Client: My target is a DUF3052 domain-containing protein from Aquimarina: MTPLFKKLQLPPFLDEILILNEPEGFCEDLDCLKGVTVKESLIQVSEVDFAVIFVTEKKQIENRIETVYPKLVGDAILWFAYPKKNSKKYTTEINRDYGWGVLGDYNLEPINHVSINTDWNALRFRKISFIKMMTHNKNHSLRETGKEKATGV

The starting design is a 91-residue minibinder: GLNLSEEQIDKIAEKLLDIIFEAGKEALEKYGLSGEDFSEYLYKIAPEYKIYKDYVGSLITPDKASIMYRLIERDPEKAKRGIKRILRELQ

A model of the two together, with the target as the first chain:
């Protein structure tokens, strides 16, 4: 496990990851990742538990999530990587607060933000169903208050 | 660290899969727990999982336990290989 993939929260029990549209220099980080098979195309995978998707435009977010989402299984870890404002190599309209609205249509919410390197940030998205119930979504509370018996035995 | 044979690793991995799957099934189906709540629930109802915590718990954090449960449900042989990989790395 490398420092970068620890930061990206790669579970140590996973042995396959999906990396899409990575920049040319990123292969050095992938080469250091031992015991993990790296897939670089959606054709190569049927199910995705962990992905990092590099994007530079809002349209790329829309196109990629449309094709990745059907393969995104369980509580999969999904990162979108996008250029930093001060990158000398890349220009983007995307920032931490802009470009991500389409992911709401897929019930994905941002939960973490990290720096990959000098040129790239990454934003993690998670399916709403797996985000901790903190407030105001009371399906189980409705069962307790109206229809579900309290049981001690 | 640990001085486990391959036979011991296989038995421990099988036990962990059973514990996580049965406890997770109950937590998710009856209570709708996910993420960190799921992991905390596992520790309450499966004391055996807590006993194995010193072997794998630092590598399978509460936020990753949800992923492991879904992996067991989907592909238990792949989940078992993942647990055995962790146990071998602790050697």
């Amino acid at each position: 496990m490398t420092p970068l993939f620890k930061k990206l929260q790669l579970p140590p029990f996973l042995d396959e990851i999906l990396i899409l549209n990575e920049p040319e220099g990123f292969c050095e980080d992938l080469d250091c990742l031992k015991g993990v098979t790296v897939k670089e195309s959606l054709i190569q995978v049927s199910e995705v538990d962990f992905a990092v998707i590099f994007v530079t435009e809002k349209k790329q977010i829309e196109n990629r999530i449309e094709t990745v989402y059907p393969k995104l299984v369980g509580d999969a870890i999904l990162w979108f990587a996008y250029p930093k404002k001060n990158s000398k190599k890349y220009t983007t309209e995307i920032n931490r607060d802009y470009g991500w609205g389409v992911l709401g249509d897929y019930n994905l919410e941002p939960i973490n933000h990290v720096s990959i390197n000098t040129d790239w940030n990454a934003l993690r998205f998670r399916k709403i169903s797996f985000i901790k119930m903190m407030t105001h979504n009371k399906n189980h509370s409705l069962r307790e208050t109206g229809k579900e018996k309290a049981t001690g035995v | 660290g640990l001085n486990l044979s391959e036979e011991q690793i296989d038995k421990i991995a099988e036990k962990l899969l059973d514990i996580i799957f049965e406890a997770g099934k109950e937590a998710l189906e009856k209570y709708g727990l996910s993420g960190e709540d799921f992991s905390e629930y596992l520790y309450k109802i499966a004391p055996e999982y807590k006993i194995y915590k010193d072997y794998v718990g630092s590598l399978i954090t509460p936020d990753k336990a949800s992923i492991m449960y879904r992996l067991i449900e989907r592909d238990p042989e792949k989940a078992k290989r993942g647990i055995k990989r962790i146990l071998r790395e602790l050697q």

Where does it sit?

Consultant: Its fourth helix lies against an exposed hydrophobic target loop, Pro11, Pro12 and Phe13, and reaches the target's acidic Glu47, Asp49 and Asp75. A binder loop meets target Ser129 and Phe130. Structures and outcomes here are computed rather than measured, with each change judged by a prediction model's score for the interface. Each mutant is compared with the template, the best design so far.

Client: What does phenylalanine in place of Gly35 do?

Consultant: The mutant is expected to be a weaker binder. This loop glycine only grazes target Arg126 and Phe130, and with phenylalanine the binder has no reliable placement. The loop may need glycine's flexibility or small size.

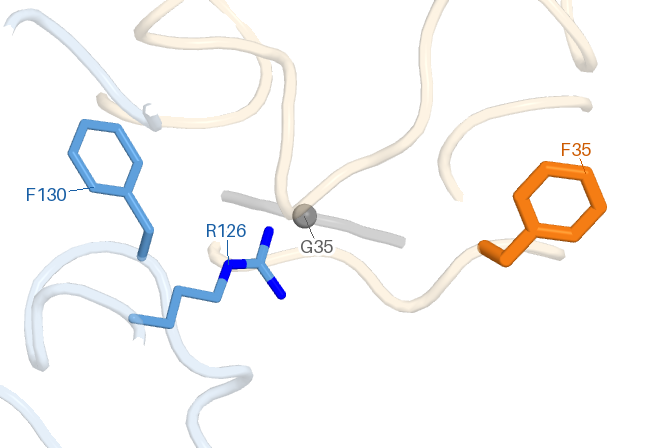
Phenylalanine in place of Gly35, overlaid on the template's pose, with the old residue gray, the new orange, and target Arg126 and Phe130 blue. In every panel, a dashed line is a polar contact in that particular model; some don't hold up in repeat predictions, and the text doesn't count them.

Client: And serine in place of Asp37?

Consultant: It is inferior by the score. Asp37, in helix 2, has no lasting target contact, so contacts don't explain why the docking becomes uncertain.

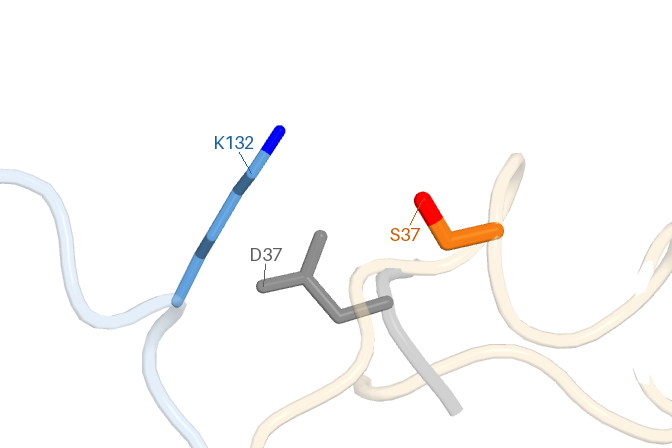
Serine in place of Asp37, overlaid on the template's pose near target Lys132.

Client: Tryptophan in place of Met68?

Consultant: A weaker binder is expected. Met68, in helix 4, rests against target Phe13, while the mutant finds no convincing position. Perhaps the bulky ring cannot fit where a flexible chain does.

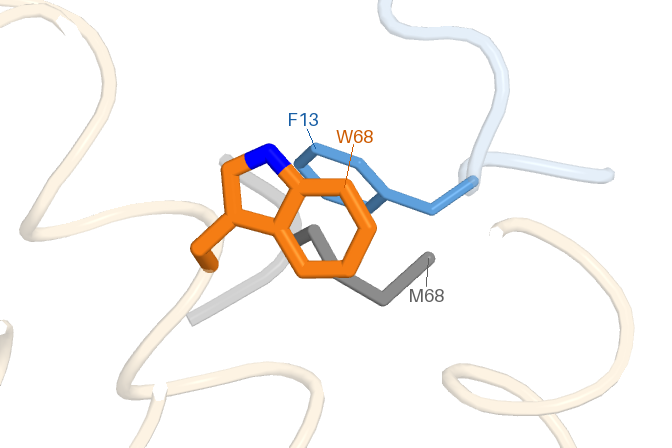
Tryptophan in place of Met68, with target Phe13.

Client: Glutamate in place of Arg74?

Consultant: By the score, that is inferior. Arg74, in helix 4, forms salt bridges with target Glu47 and Asp49. Reversing its charge probably turns attraction into repulsion, and no dependable pose emerges.

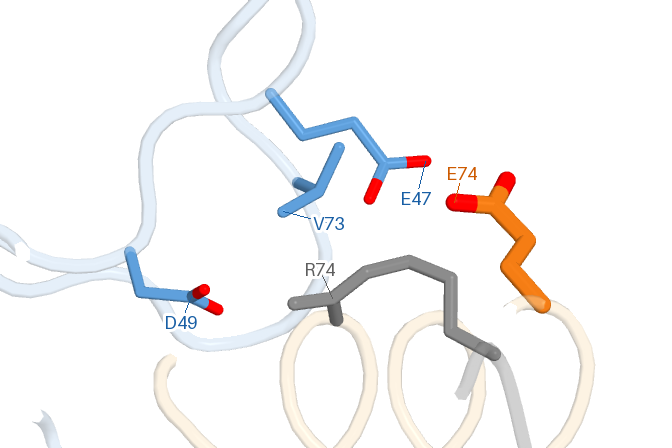
Glutamate in place of Arg74, overlaid on the template's pose near target Glu47, Asp49 and Val73.

Client: Methionine in place of Lys64?

Consultant: This is expected to be a stronger binder and becomes the template. Lys64, in helix 4, lies along target Pro11, Pro12 and Phe13. Methionine keeps those contacts and adds Gln9, although binder Arg70 leaves target Phe130. An uncharged chain plausibly suits this greasy loop better.

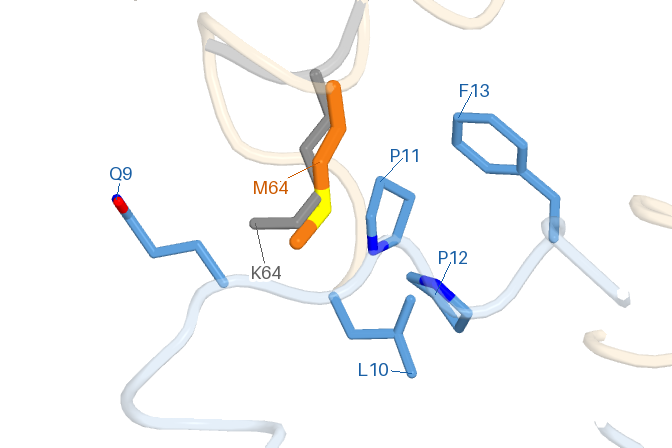
Methionine in place of Lys64, with target Gln9 through Phe13.

Client: What about arginine in place of Ser66?

Consultant: It is far inferior by the score. Ser66, in helix 4, hydrogen-bonds to target Asp75. Arginine could pair with that acid in principle, but the binder's placement becomes unreliable, suggesting too little room.

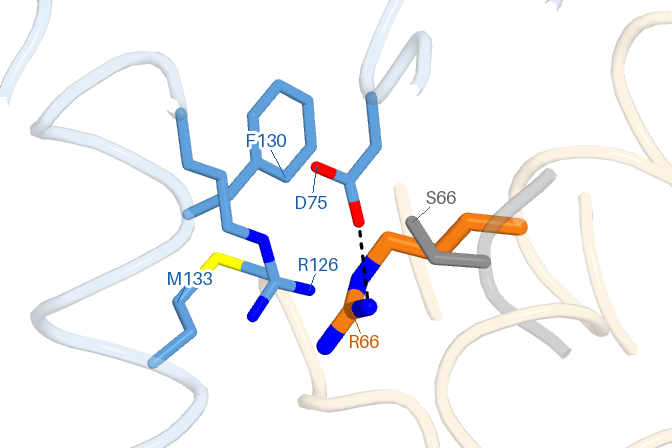
Arginine in place of Ser66, with target Asp75, Arg126, Phe130 and Met133.

Client: Isoleucine in place of Met68?

Consultant: Expect a much weaker binder. Methionine's contact with target Phe13 gives way to an uncertain pose. Since tryptophan also fares poorly, shape and flexibility seem to matter beyond hydrophobicity.

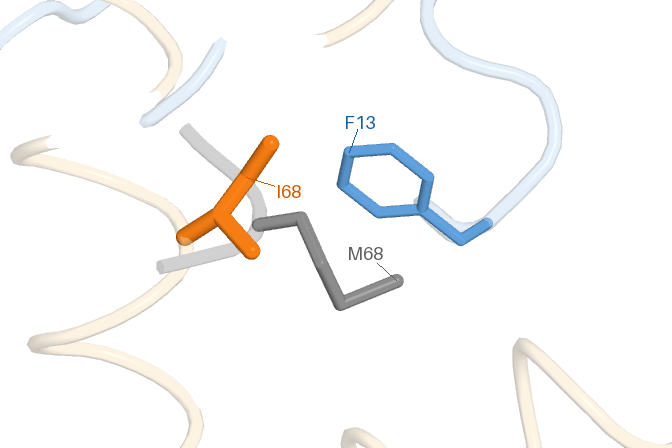
Isoleucine in place of Met68, overlaid on the template's pose near target Phe13.

Client: Tyrosine in place of Glu36?

Consultant: Far superior by the score, this becomes the template. Glu36, in helix 2, has no stable partner on the target. Tyrosine packs against target Phe130 and Lys132, and its backbone hydrogen-bonds to that of Ser129. The binder shifts, bringing its Arg74 against target Glu47 and breaking its Ser66 bond to target Asp75. The ring probably provides a second anchor.

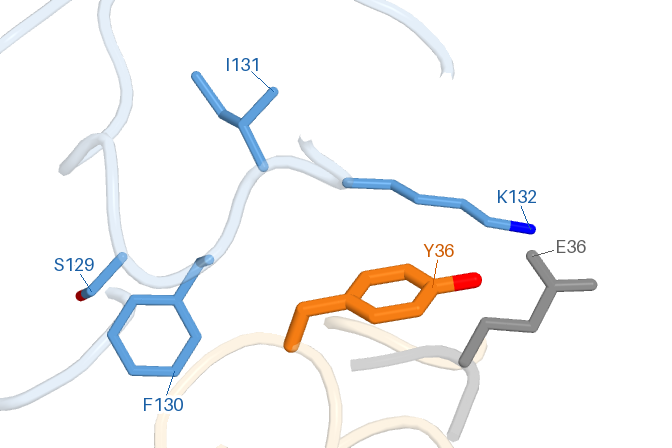
Tyrosine in place of Glu36, with the earlier binder overlaid on the mutant's pose near target Ser129 through Lys132.

Client: Lysine in place of Ile45?

Consultant: That mutant is expected to be a much weaker binder. Neither residue at this helix 2 position holds onto the target. The binder moves, its Ser66 regaining target Asp75 while its Ile67 loses it, so the effect looks indirect.

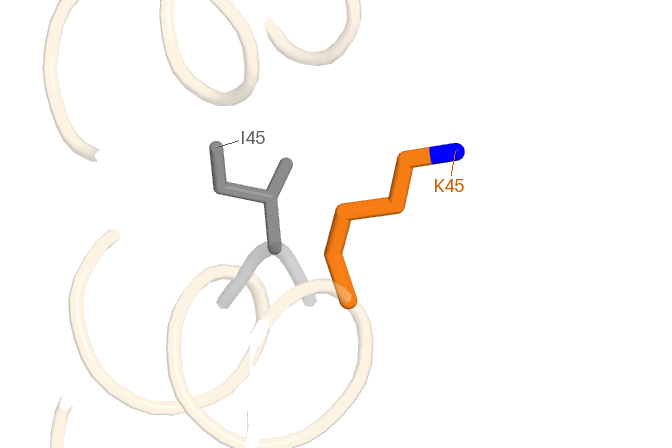
Lysine in place of Ile45, with no target residue close enough to draw.

Client: Glutamate in place of Leu59?

Consultant: The score rates it far inferior. Leu59, in helix 3, just brushes target Pro12, and the mutant cannot be placed with confidence. A charge may be unwelcome beside that hydrophobic loop, or leucine may support the binder's fold.

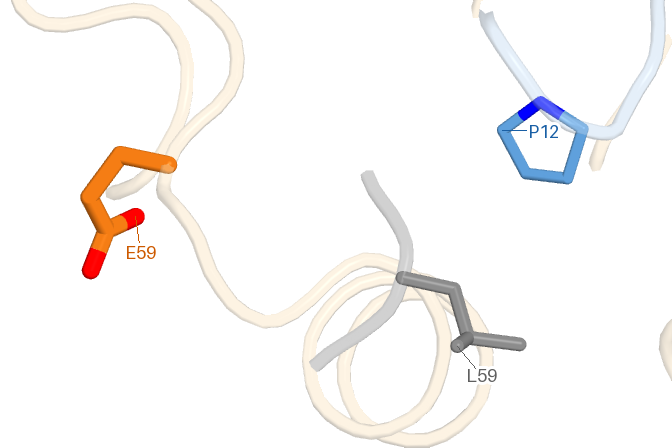
Glutamate in place of Leu59, overlaid on the template's pose near target Pro12.

Client: Tyrosine in place of Pro47?

Consultant: It is superior by the score and is carried forward. Neither residue steadily touches the target, but binder Tyr36 gains target Ile131, while binder Lys78 stops packing against target Asp15. Proline strains helices, so its removal may let helix 2 settle.

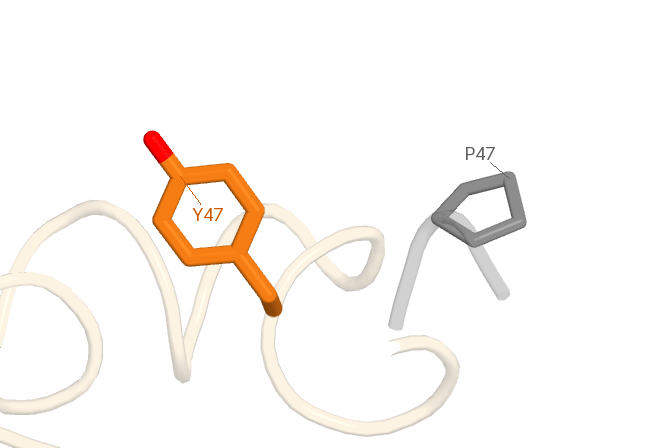
Tyrosine in place of Pro47, with the earlier binder overlaid on the mutant's pose and no target residue nearby.

Client: Phenylalanine in place of Tyr36?

Consultant: A much weaker binder is predicted. Tyrosine's backbone bond to target Ser129 and its packing against Phe130, Ile131 and Lys132 disappear. The pose moves, and phenylalanine merely skims Ser129. The hydroxyl seems important to seating the ring, though no hydrogen bond from it to the target appears.

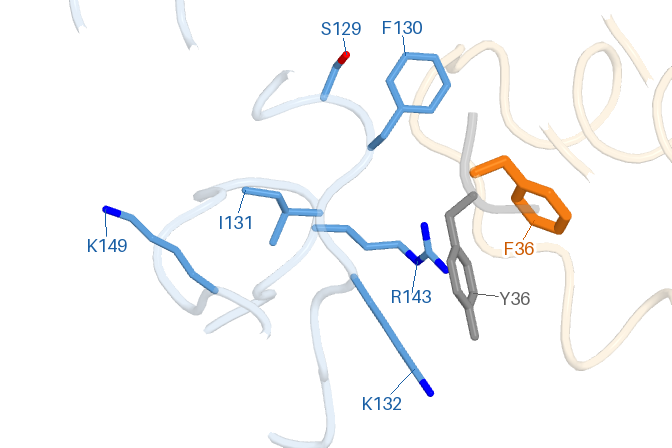
Phenylalanine in place of Tyr36, with target Ser129 through Lys132, Arg143 and Lys149.

Client: And isoleucine in place of Tyr36?

Consultant: It too is far inferior by the score. Isoleucine keeps none of tyrosine's target contacts, possibly because its short, branched chain lacks the reach.

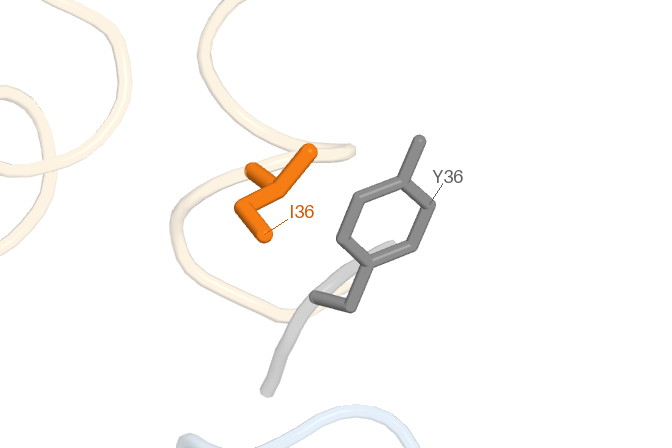
Isoleucine in place of Tyr36, with the earlier binder overlaid on the mutant's pose and no target residue nearby.

Client: What about lysine in place of Ile45 on the present template?

Consultant: Here it is expected to be a stronger binder, and the change is kept. Position 45 still makes no steady contact, but binder Ser39 gains a hydrogen bond to target Asp75, and binder Ile67 and Leu71 pick up target Ala76 and Phe13, respectively. Only Tyr47 distinguishes this mutant from the earlier Lys45 one, so the effect apparently depends on that neighbour.

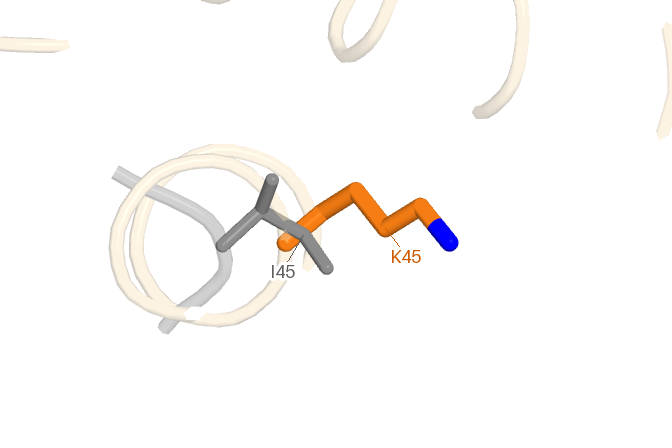
Lysine in place of Ile45, with no target residue within drawing range.

Client: Methionine in place of Tyr36?

Consultant: The mutant is inferior by the score. Methionine preserves the backbone bond to target Ser129 and the packing against Phe130 and Lys132, but misses Ile131. Binder Ser39 and Arg70 also lose their bonds to target Asp75 and Glu47, respectively. Keeping most of the anchor may explain why it costs less than phenylalanine or isoleucine do on the previous template.

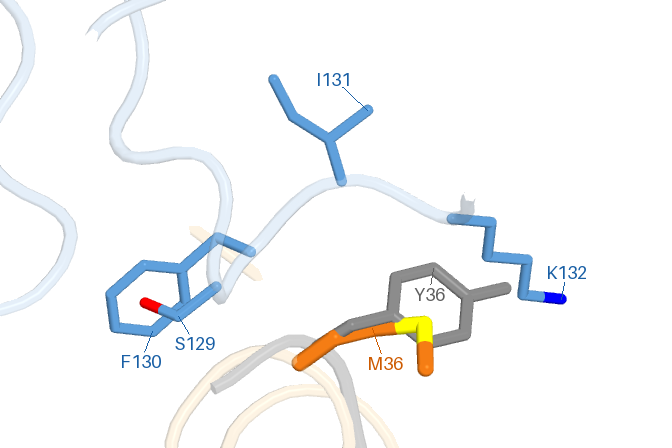
Methionine in place of Tyr36, with target Ser129 through Lys132.

Client: Lysine in place of Arg74?

Consultant: The two are about level by the score, so the template stays. Arginine bridges to target Glu47 and Asp49, lysine only to Glu47. Given the glutamate result, positive charge seems to matter more than the exact pairing.

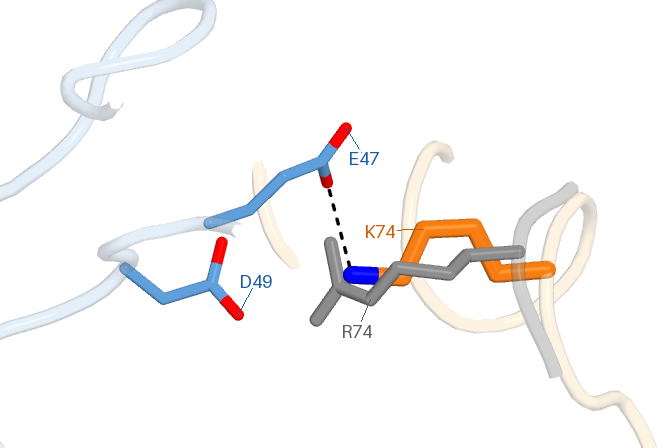
Lysine in place of Arg74, with target Glu47 and Asp49.

Client: Which design comes out best?

Consultant: The one carrying Tyr36, Lys45, Tyr47 and Met64. It has a confidently modelled interface and is expected to be a much stronger binder than the start: GLNLSEEQIDKIAEKLLDIIFEAGKEALEKYGLSGYDFSEYLYKKAYEYKIYKDYVGSLITPDMASIMYRLIERDPEKAKRGIKRILRELQ

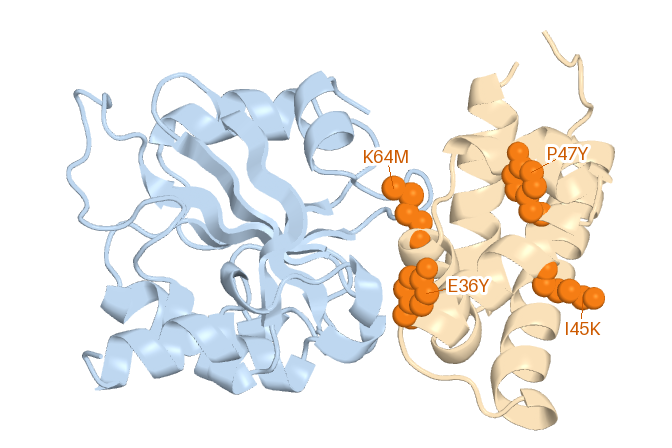
The final complex, with the target pale blue, the binder pale orange and the changed side chains as orange spheres.

Client: So what does this target want from a binder?

Consultant: The predictions favor three features. One is hydrophobic cover for target Phe13 and its loop, from binder Ile60, Met64, Ile67, Met68, Leu71 and Ile86, with binder Arg85 bonding to the nearby target backbone. Another is tyrosine at binder position 36, against target Ser129 through Lys132.

The third is polar complementarity: binder Arg70 and Arg74 at the target's Glu47 and Asp49 patch, Lys78 at target Asp15 and Glu16, Asp63 at target Arg124, and Ser39 at target Asp75. Away from the interface, binder Lys45 is favored only with Tyr47 present.

On the binder, the predictions argue against bulk at 35 or 66, acids at 59 or 74, serine at 37, tryptophan or isoleucine at 68, and trading Tyr36 for a plain hydrophobic side chain.